Reading a protein interface one mutation at a time: a minibinder against a polyketide cyclase/dehydrase

The site poses a mixed chemical problem. One part of it is greasy, built from alanine, leucine and valine side chains on a helix and the loop beside it. Next to that lie strands whose exposed backbone can pair with a strand from a partner, and scattered among them are acidic side chains, aspartates and glutamates, that carry negative charge. A binder has to bury oil against oil, pair backbone with backbone, and answer the acids, all with one small surface. The target is a polyketide cyclase/dehydrase, possibly a single domain of the full protein, and the binder is a minibinder of 69 residues.

Target sequence: MNTVTVSRTVDASPETVRDAMRDIEPFVRSAGFDAVAVDGETVRVANDVDPASVELTLELVEDPDADLAYEQREGIFESMRTEYAVTSTADGSEVTAATTFALDVALVGDLLDATVIERQRRAELSAQFDWLEGRCESDGRGEGST

Starting binder sequence: ESAAEEFIRMLEDYFRSRGLEYTIYEDDDEIRVRVYNPRTGKTYRFTFRVNDYDADDLFQKFYVSLIVQ

Computed backbone of the complex, before any changes:
């Protein structure tokens, strides 16, 4: 079981950041998925690295300690859960994401080092925070958002 | 032996050596793979388009799919 935690300061109010995160499809897509489809509480994501295609199904879950949380229902991990929390700072907000996962050792074996997967998870979370910053900064400057 | 047949054999050897159950379908230009780990009850699915690739390329792409997921 491995946990990756990423934090970022965002120059926007907590409620502005939370509102941006509620736009699930682009927020999840910003992690780098080629396809994202939202159907109620289910989020289907896919990466196509031609000639391979890998899909995951995520479920949005309620968590009193998180502003957004989801778990893998079906995918490459044995288990995976990601949680996001937004807190106030003096100048805006701090967003923290924590992803906890277990690899299926029989499937991945010695082909993959867990540190490689941790690096990939960290890059995905960082990309989502880059998206949040851009989304919130555009709104904060009074430029209409799309 | 075609590249697709060789790739399928490589996958079968890989899954069998790891105690995984599998079903592999070849349909037109695709190979669809379903893998089941009986110890965890988890199922994994992969799809590969096989045109223009040799078996070693396909197996490397299988490896990449484990990383990118």
């Amino acid at each position: 079981m491995n946990t990756v935690t990423v934090s970022r300061t965002v120059d926007a109010s907590p409620e502005t950041v939370r509102d941006a995160m509620r736009d699930i499809e682009p927020f999840v897509r910003s992690a780098g998925f080629d396809a994202v489809a939202v159907d109620g509480e289910t989020v289907r994501v896919a990466n196509d690295v031609d000639p391979a295609s890998v899909e995951l199904t995520l479920e949005l879950v309620e968590d009193p300690d998180a502003d957004l949380a989801y778990e893998q229902r079906e995918g490459i991990f044995e288990s995976m859960r990601t949680e996001y929390a937004v807190t106030s700072t003096a100048d805006g907000s701090e967003v923290t994401a924590a992803t906890t996962f277990a690899l299926d050792v029989a499937l991945v074996g010695d082909l993959l080092d867990a540190t490689v997967i941790e690096r990939q998870r960290r890059a995905e979370l960082s990309a989502q925070f880059d998206w949040l910053e851009g989304r919130c900064e555009s709104d904060g400057r009074g430029e209409g958002s799309t | 032996e075609s590249a697709a047949e060789e790739f399928i054999r490589m996958l079968e050897d890989y899954f069998r050596s790891r105690g995984l159950e599998y079903t592999i379908y070849e349909d037109d230009d695709e190979i669809r793979v379903r893998v089941y780990n009986p110890r965890t009850g988890k199922t994994y699915r992969f799809t590969f388009r096989v045109n223009d690739y040799d078996a070693d390329d396909l197996f490397q792409k299988f490896y990449v799919s484990l990383i990118v997921q």

In the starting design, binder strand 3 runs along the target's strands: the backbones of T47 and R49 pair with those of target S53 and P51, while the side chains of R45 and R49 form salt bridges with target E74 and D50. Binder helix 2 brings L66 and I67 to the target's greasy patch around L107, V108 and L112, and binder helix 1 adds Y14 and R18 near A106 and L107. Every structure and every effect on binding described here is a model's reasonable estimate, not a laboratory measurement. Each step below changes the best design so far, called the baseline.

The first step joins two mutations, F48L + L66F. Binder F48, on strand 3, rests against target A52; binder L66, on helix 2, sits among target L107, V108 and L112. The pair is predicted to bind worse than the baseline, which stays unchanged. Neither new side chain is placed with confidence, so the contacts do not explain the result, and the two mutations cannot be told apart.

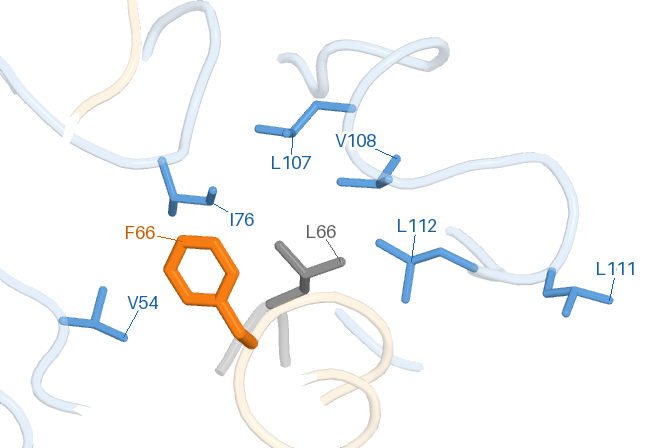
L66F on the binder, with the old side chain in gray, the new one in orange and target residues V54, I76, L107, V108, L111 and L112 in blue. The close-ups each come from a single predicted structure, whose polar contacts are dashed; the text counts only contacts that most of the models share.

The next step is E26H, on binder strand 1. E26 has no lasting contact with the target. Predicted affinity stays about level, and the baseline is kept. H26 finds no partner on the target either, although binder K42 now lies against target E78. A position this detached probably has little direct say in binding.

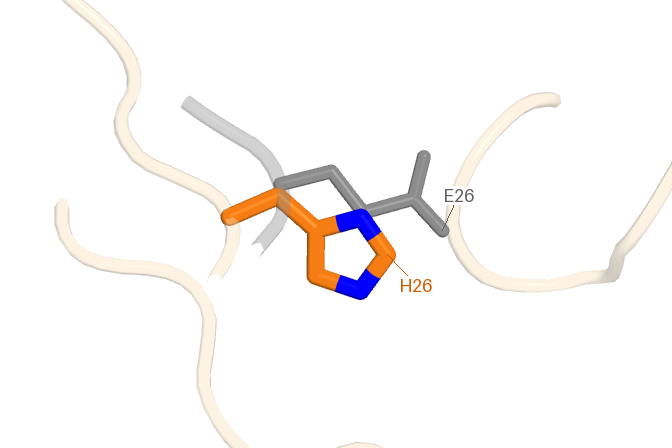
E26H on the binder, with no target residue close enough to be drawn.

Y44T changes the middle of binder strand 3. Y44 lies against target G75, I76, D104 and L107, and also hydrogen-bonds to D104. The calculation strongly favors the mutation, and Y44T becomes part of the baseline. T44 gives up D104 but keeps the other three neighbors, and its side chain hydrogen-bonds to the backbone of G75. Around it, binder T43 and R45 gain backbone pairing with target G75 and E55, and T40 reaches E78, while L58 leaves P51. A likely reason is size: the smaller side chain may let the two strands come together more fully.

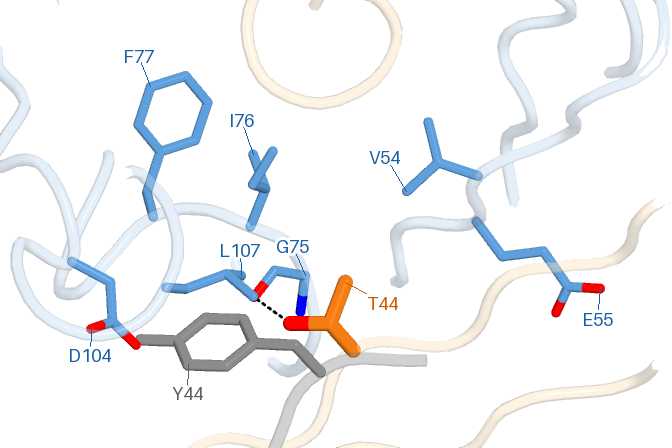
Y44T on the binder, with target residues V54, E55, G75, I76, F77, D104 and L107.

T47S comes next, also on strand 3, where the backbone of T47 pairs with that of target S53. This mutation is expected to leave affinity about where it was, so the baseline does not move. S47 keeps the same pairing. Serine is threonine without a methyl group, and that group seems to matter little here.

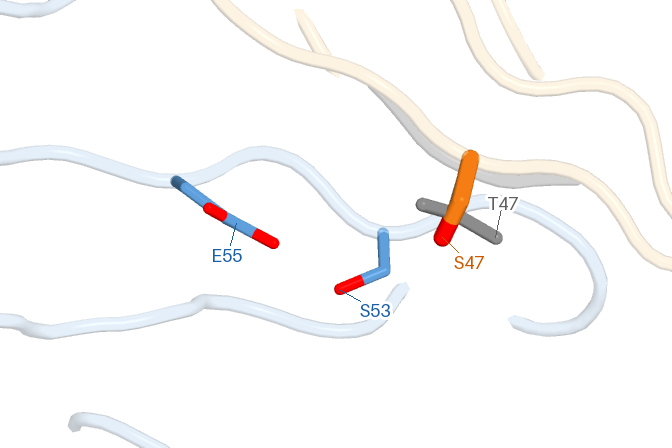
T47S on the binder, with target residues S53 and E55.

F48V returns to the position beside target A52, this time alone. It is disfavored by the calculation, and F48 remains. V48 touches both P51 and A52, and binder Y63 gains a hydrogen bond to the backbone of V108, but binder V64 loses V49. The count of neighbors does not account for the drop; the smaller, non-aromatic side chain probably offers less surface to bury.

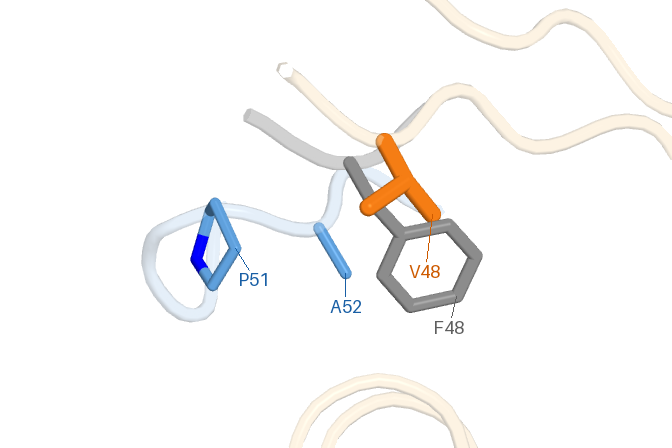
F48V on the binder, with target residues P51 and A52.

On binder helix 1, F15K replaces a side chain that only grazes target L107. Predicted affinity falls sharply, and the baseline is retained. K15 has no lasting contact with the target. The lost contact is too slight to explain so large an effect by itself, though a positive charge is probably a poor substitute for an aromatic ring in greasy surroundings.

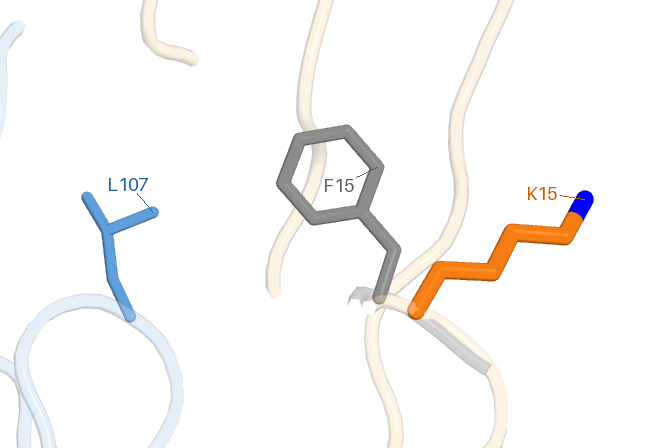
F15K on the binder, with target residue L107.

The following step pairs R18F on helix 1 with I67Q on helix 2. Binder R18 lies against target A106 and its side chain hydrogen-bonds to that residue's backbone; binder I67 rests on L112. Together the mutations are predicted to bind much worse, and neither is carried forward. F18 still touches A106 but without the hydrogen bond, and Q67 still touches L112. Both changes trade away suitable chemistry, a polar group in one case and a greasy one in the other, but the step cannot say which costs more.

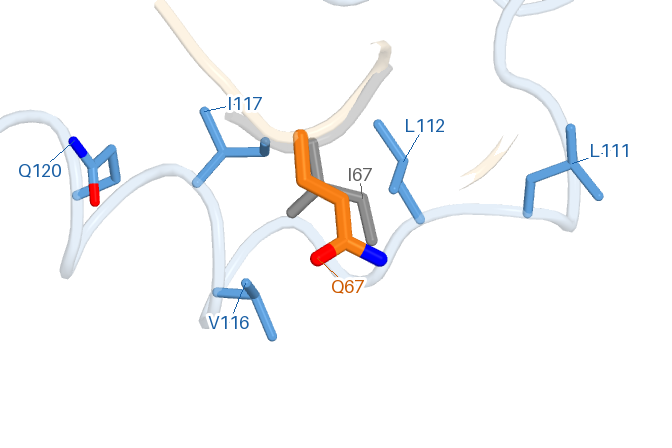
I67Q on the binder, with target residues L111, L112, V116, I117 and Q120.

V35L adds one carbon to a side chain on binder strand 2 that makes only slight contact with target L107. The larger residue is expected to reduce affinity, so V35 stays. L35 does settle against L107, and binder Y14 gains L111. In exchange, binder N37 loses D104 and T44 loses L107. The extra bulk may gain its own contact at the expense of its neighbors.

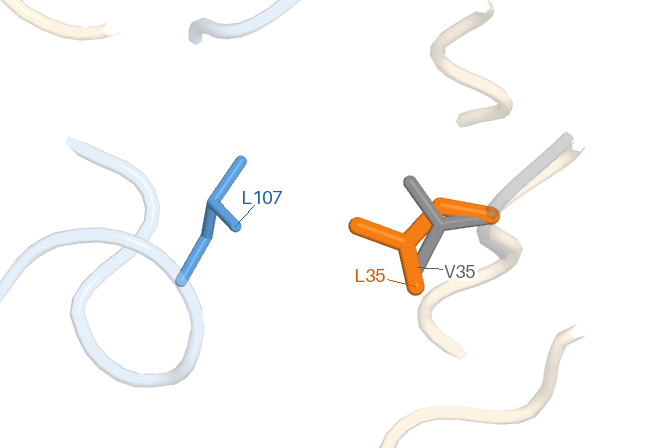
V35L on the binder, with target residue L107.

K61A shortens a side chain on helix 2 that lies along target P51. Predicted affinity rises, and the baseline now carries K61A as well as Y44T. A61 still touches P51, and the backbone of binder V68 gains a hydrogen bond to target Q120. A small nonpolar residue probably suits the proline better than a long charged one.

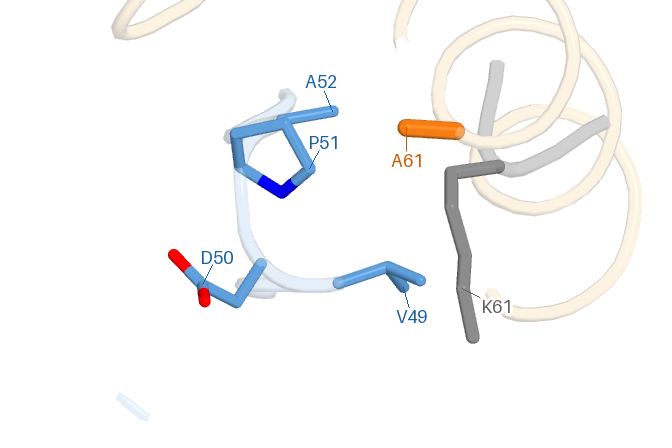
K61A on the binder, with target residues V49, D50, P51 and A52.

V64I, one turn further along helix 2, enlarges a side chain that sits against target V49. The calculation sees no real difference, and V64 is kept. I64 holds the same contact, while the V68 backbone hydrogen bond to Q120 disappears. Valine and isoleucine are both greasy and similar in shape, which fits the flat result.

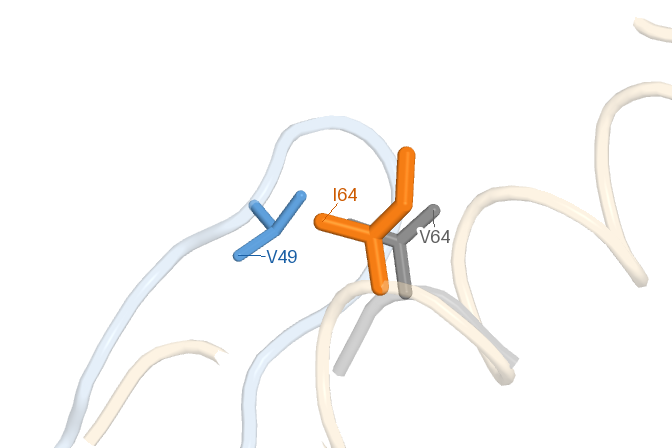
V64I on the binder, with target residue V49.

R18L tests the helix 1 arginine by itself. In the current baseline R18 lies against target A106. The mutation is strongly disfavored by the calculation, and the arginine remains. L18 has only marginal contact with A106 and L107; binder L66 also loses V108, and V68 loses its hydrogen bond to Q120. Leucine lacks arginine's charge and its capacity to hydrogen-bond, and nonpolar character alone seems not to make up for them.

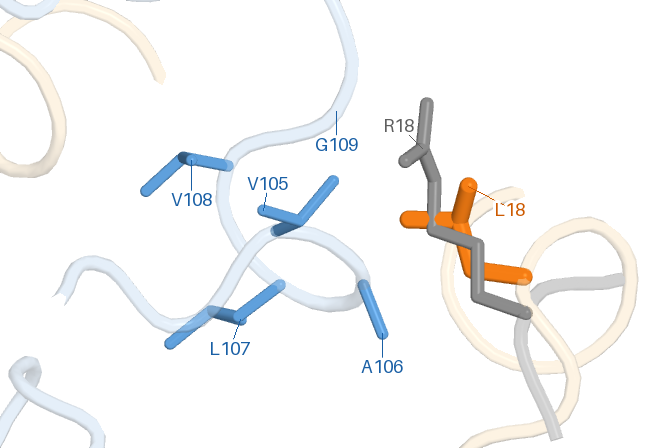
R18L on the binder, with target residues V105, A106, L107, V108 and G109.

T47S appears again, now on the newer baseline, with T47 still paired through its backbone to target S53. Once more the predicted change is negligible, and the threonine stays. S47 preserves the pairing, though V68 loses its hydrogen bond to Q120. The strand's backbone probably matters more here than the side chain's methyl group.

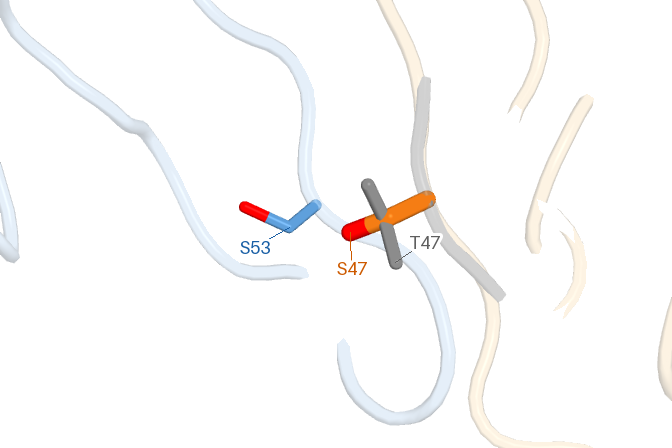
T47S on the newer baseline, with target residue S53.

S65M puts a long, greasy side chain on helix 2 in place of a small polar one that touches target V54. It is predicted to bind worse, so S65 is retained. M65 reaches V49, A52, S53 and V54, far more than the serine did, while binder V64 lets go of V49. More contact is not a better prediction here; the added size may simply be hard to accommodate.

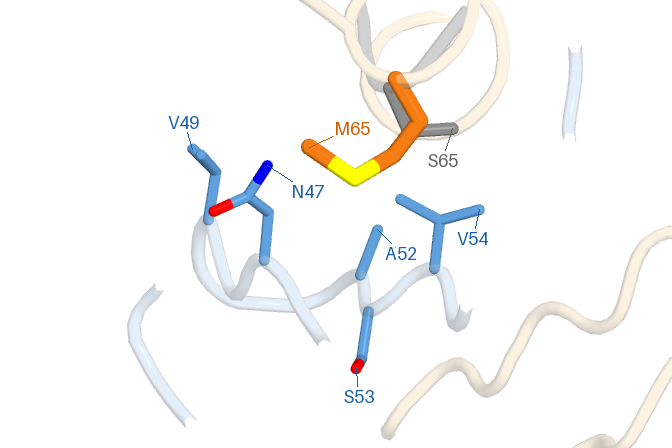
S65M on the binder, with target residues N47, V49, A52, S53 and V54.

L66N changes the helix 2 leucine that touches target L107 and V108. Predicted affinity drops steeply, and L66 keeps its place. N66 lies near V108 and L112 but no longer meets L107, and the V68 hydrogen bond to Q120 is gone. A polar side chain is likely to be costly to bury among leucines and valines.

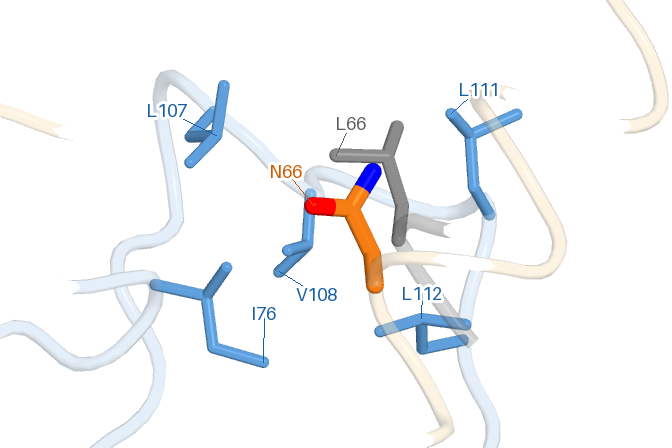
L66N on the binder, with target residues I76, L107, V108, L111 and L112.

Then come R45Q + S65D. Binder R45 pairs through its backbone with target E55 and forms a salt bridge with E74; binder S65 touches V54. The combination is expected to reduce affinity greatly, and the baseline stands. Q45 keeps the backbone pairing but not the salt bridge, and D65 has no lasting contact. Binder K42, T44 and V64 also lose E78, L107 and V49 respectively. Losing a positive charge opposite E74 is a plausible part of the cost, but the share due to each mutation is unknown.

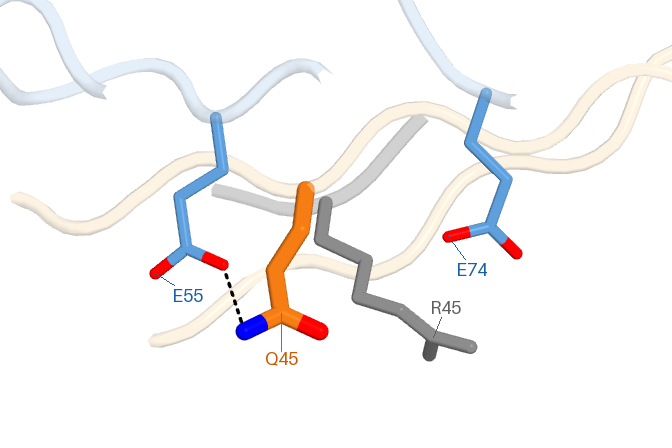
R45Q on the binder, with target residues E55 and E74.

T40I + K42Q alters the start of strand 3 and the loop before it. Binder T40 and K42 both lie against target E78. Together the mutations are predicted to bind better, and both join the baseline. I40 touches E78 and D104, while Q42 lies against E74 and its side chain hydrogen-bonds to the backbone of G75 and E78. V68 loses its hydrogen bond to Q120. Glutamine's uncharged polar group is well suited to backbone hydrogen bonds, which may help, but the gain belongs to the pair.

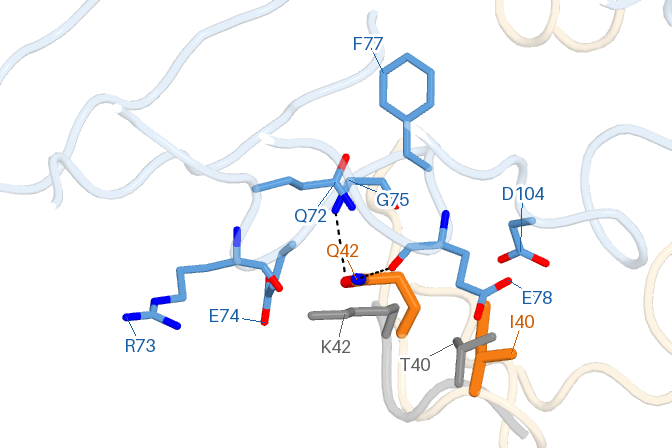
T40I and K42Q on the binder, with target residues Q72, R73, E74, G75, F77, E78 and D104.

Y53F removes one hydroxyl group from a binder loop residue that hydrogen-bonds to target D50 and lies against P51. Predicted affinity is about unchanged, and Y53 remains. F53 keeps P51 and loses the hydrogen bond; elsewhere binder V68 leaves V49 and Q69 leaves F77. The retained aromatic ring probably supplies most of what this position offers.

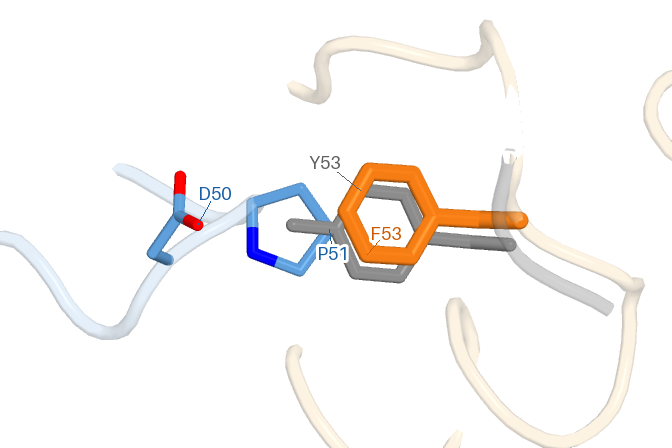
Y53F on the binder, with target residues D50 and P51.

A61Y revisits helix 2, where A61 touches target P51. The tyrosine is disfavored by the calculation, and the alanine stays. Y61 also touches P51, but binder Y53 loses its hydrogen bond to D50, V64 loses V49 and L66 loses I76. A large side chain probably crowds this spot and disturbs its neighbors.

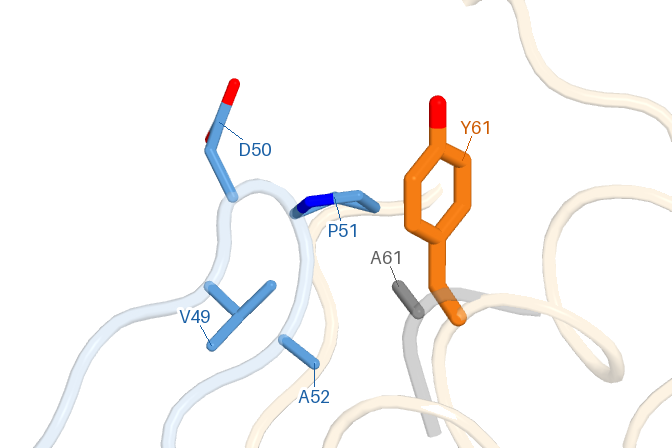
A61Y on the binder, with target residues V49, D50, P51 and A52.

The last step joins L20N + R49L. Binder L20, in a loop, nestles against target A106 and L107; binder R49, on strand 3, forms a salt bridge with D50 and pairs through its backbone with P51. The two together are predicted to bind far worse, and the baseline is left as it was. N20's side chain hydrogen-bonds to the backbone of A106 but gives up the greasy contacts, while L49 keeps the pairing and loses the salt bridge. Each change puts the opposite chemistry in place, polar for greasy and greasy for charged, and their costs cannot be separated.

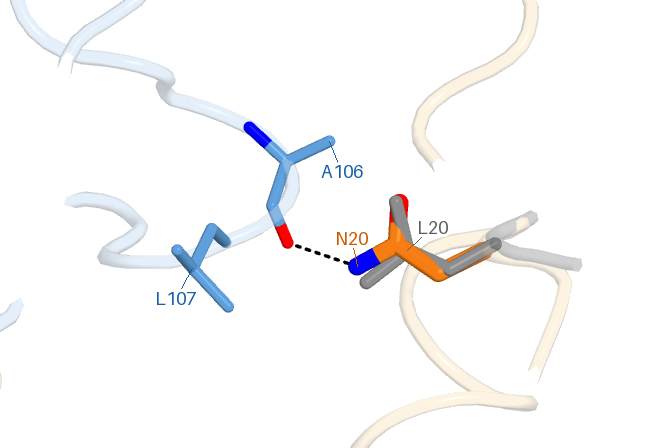
L20N on the binder, with target residues A106 and L107.

The best design overall is therefore the start with Y44T, K61A, T40I and K42Q, and its predicted affinity is much higher than that of the starting design.

Final binder sequence: ESAAEEFIRMLEDYFRSRGLEYTIYEDDDEIRVRVYNPRIGQTTRFTFRVNDYDADDLFQAFYVSLIVQ

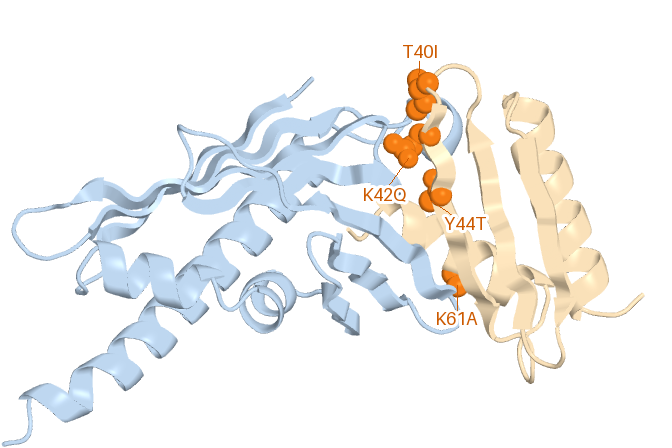
The whole final complex, with the target in pale blue, the binder in pale orange, and the side chains that differ from the start as orange spheres.

What does this target want from a binder? The predictions favor a strand laid along its own strands: in the final model the backbones of binder T43, R45, T47 and R49 pair with target G75, E55, S53 and P51. Within that strand, position 44 favors a small threonine over a tyrosine, and position 48 favors phenylalanine over valine. Leucine at 48 was tried only alongside another mutation, so its own effect is open.

Beside the strand, the target's greasy patch calls for nonpolar side chains. Position 66 favors leucine and tolerates asparagine very poorly. Position 15 favors phenylalanine over lysine, although its direct contact is slight. Leucine at 20 and isoleucine at 67 look sensible for the same reason, but their replacements were tested only in pairs.

Charge matters in particular places. Arginine at 18 is clearly favored over leucine. Arginines at 45 and 49 face target E74 and D50, and the predictions are consistent with keeping them, though without isolating either. Positive charge is not useful everywhere: alanine is favored over lysine at 61, and the isoleucine and glutamine at 40 and 42 are favored as a pair over threonine and lysine.

The main thing to avoid is bulk where space seems short. Tyrosine at 61, methionine at 65 and leucine at 35 all keep or add contacts and are still predicted to bind worse, so contact alone is a poor guide. Some positions are forgiving: serine for threonine at 47, isoleucine for valine at 64 and phenylalanine for tyrosine at 53 change little in the predictions. For a new binder to this site, the predictions favor settling the strand pairing, the greasy helix face and the well-placed arginines first, and keeping side chains small where the two proteins come close.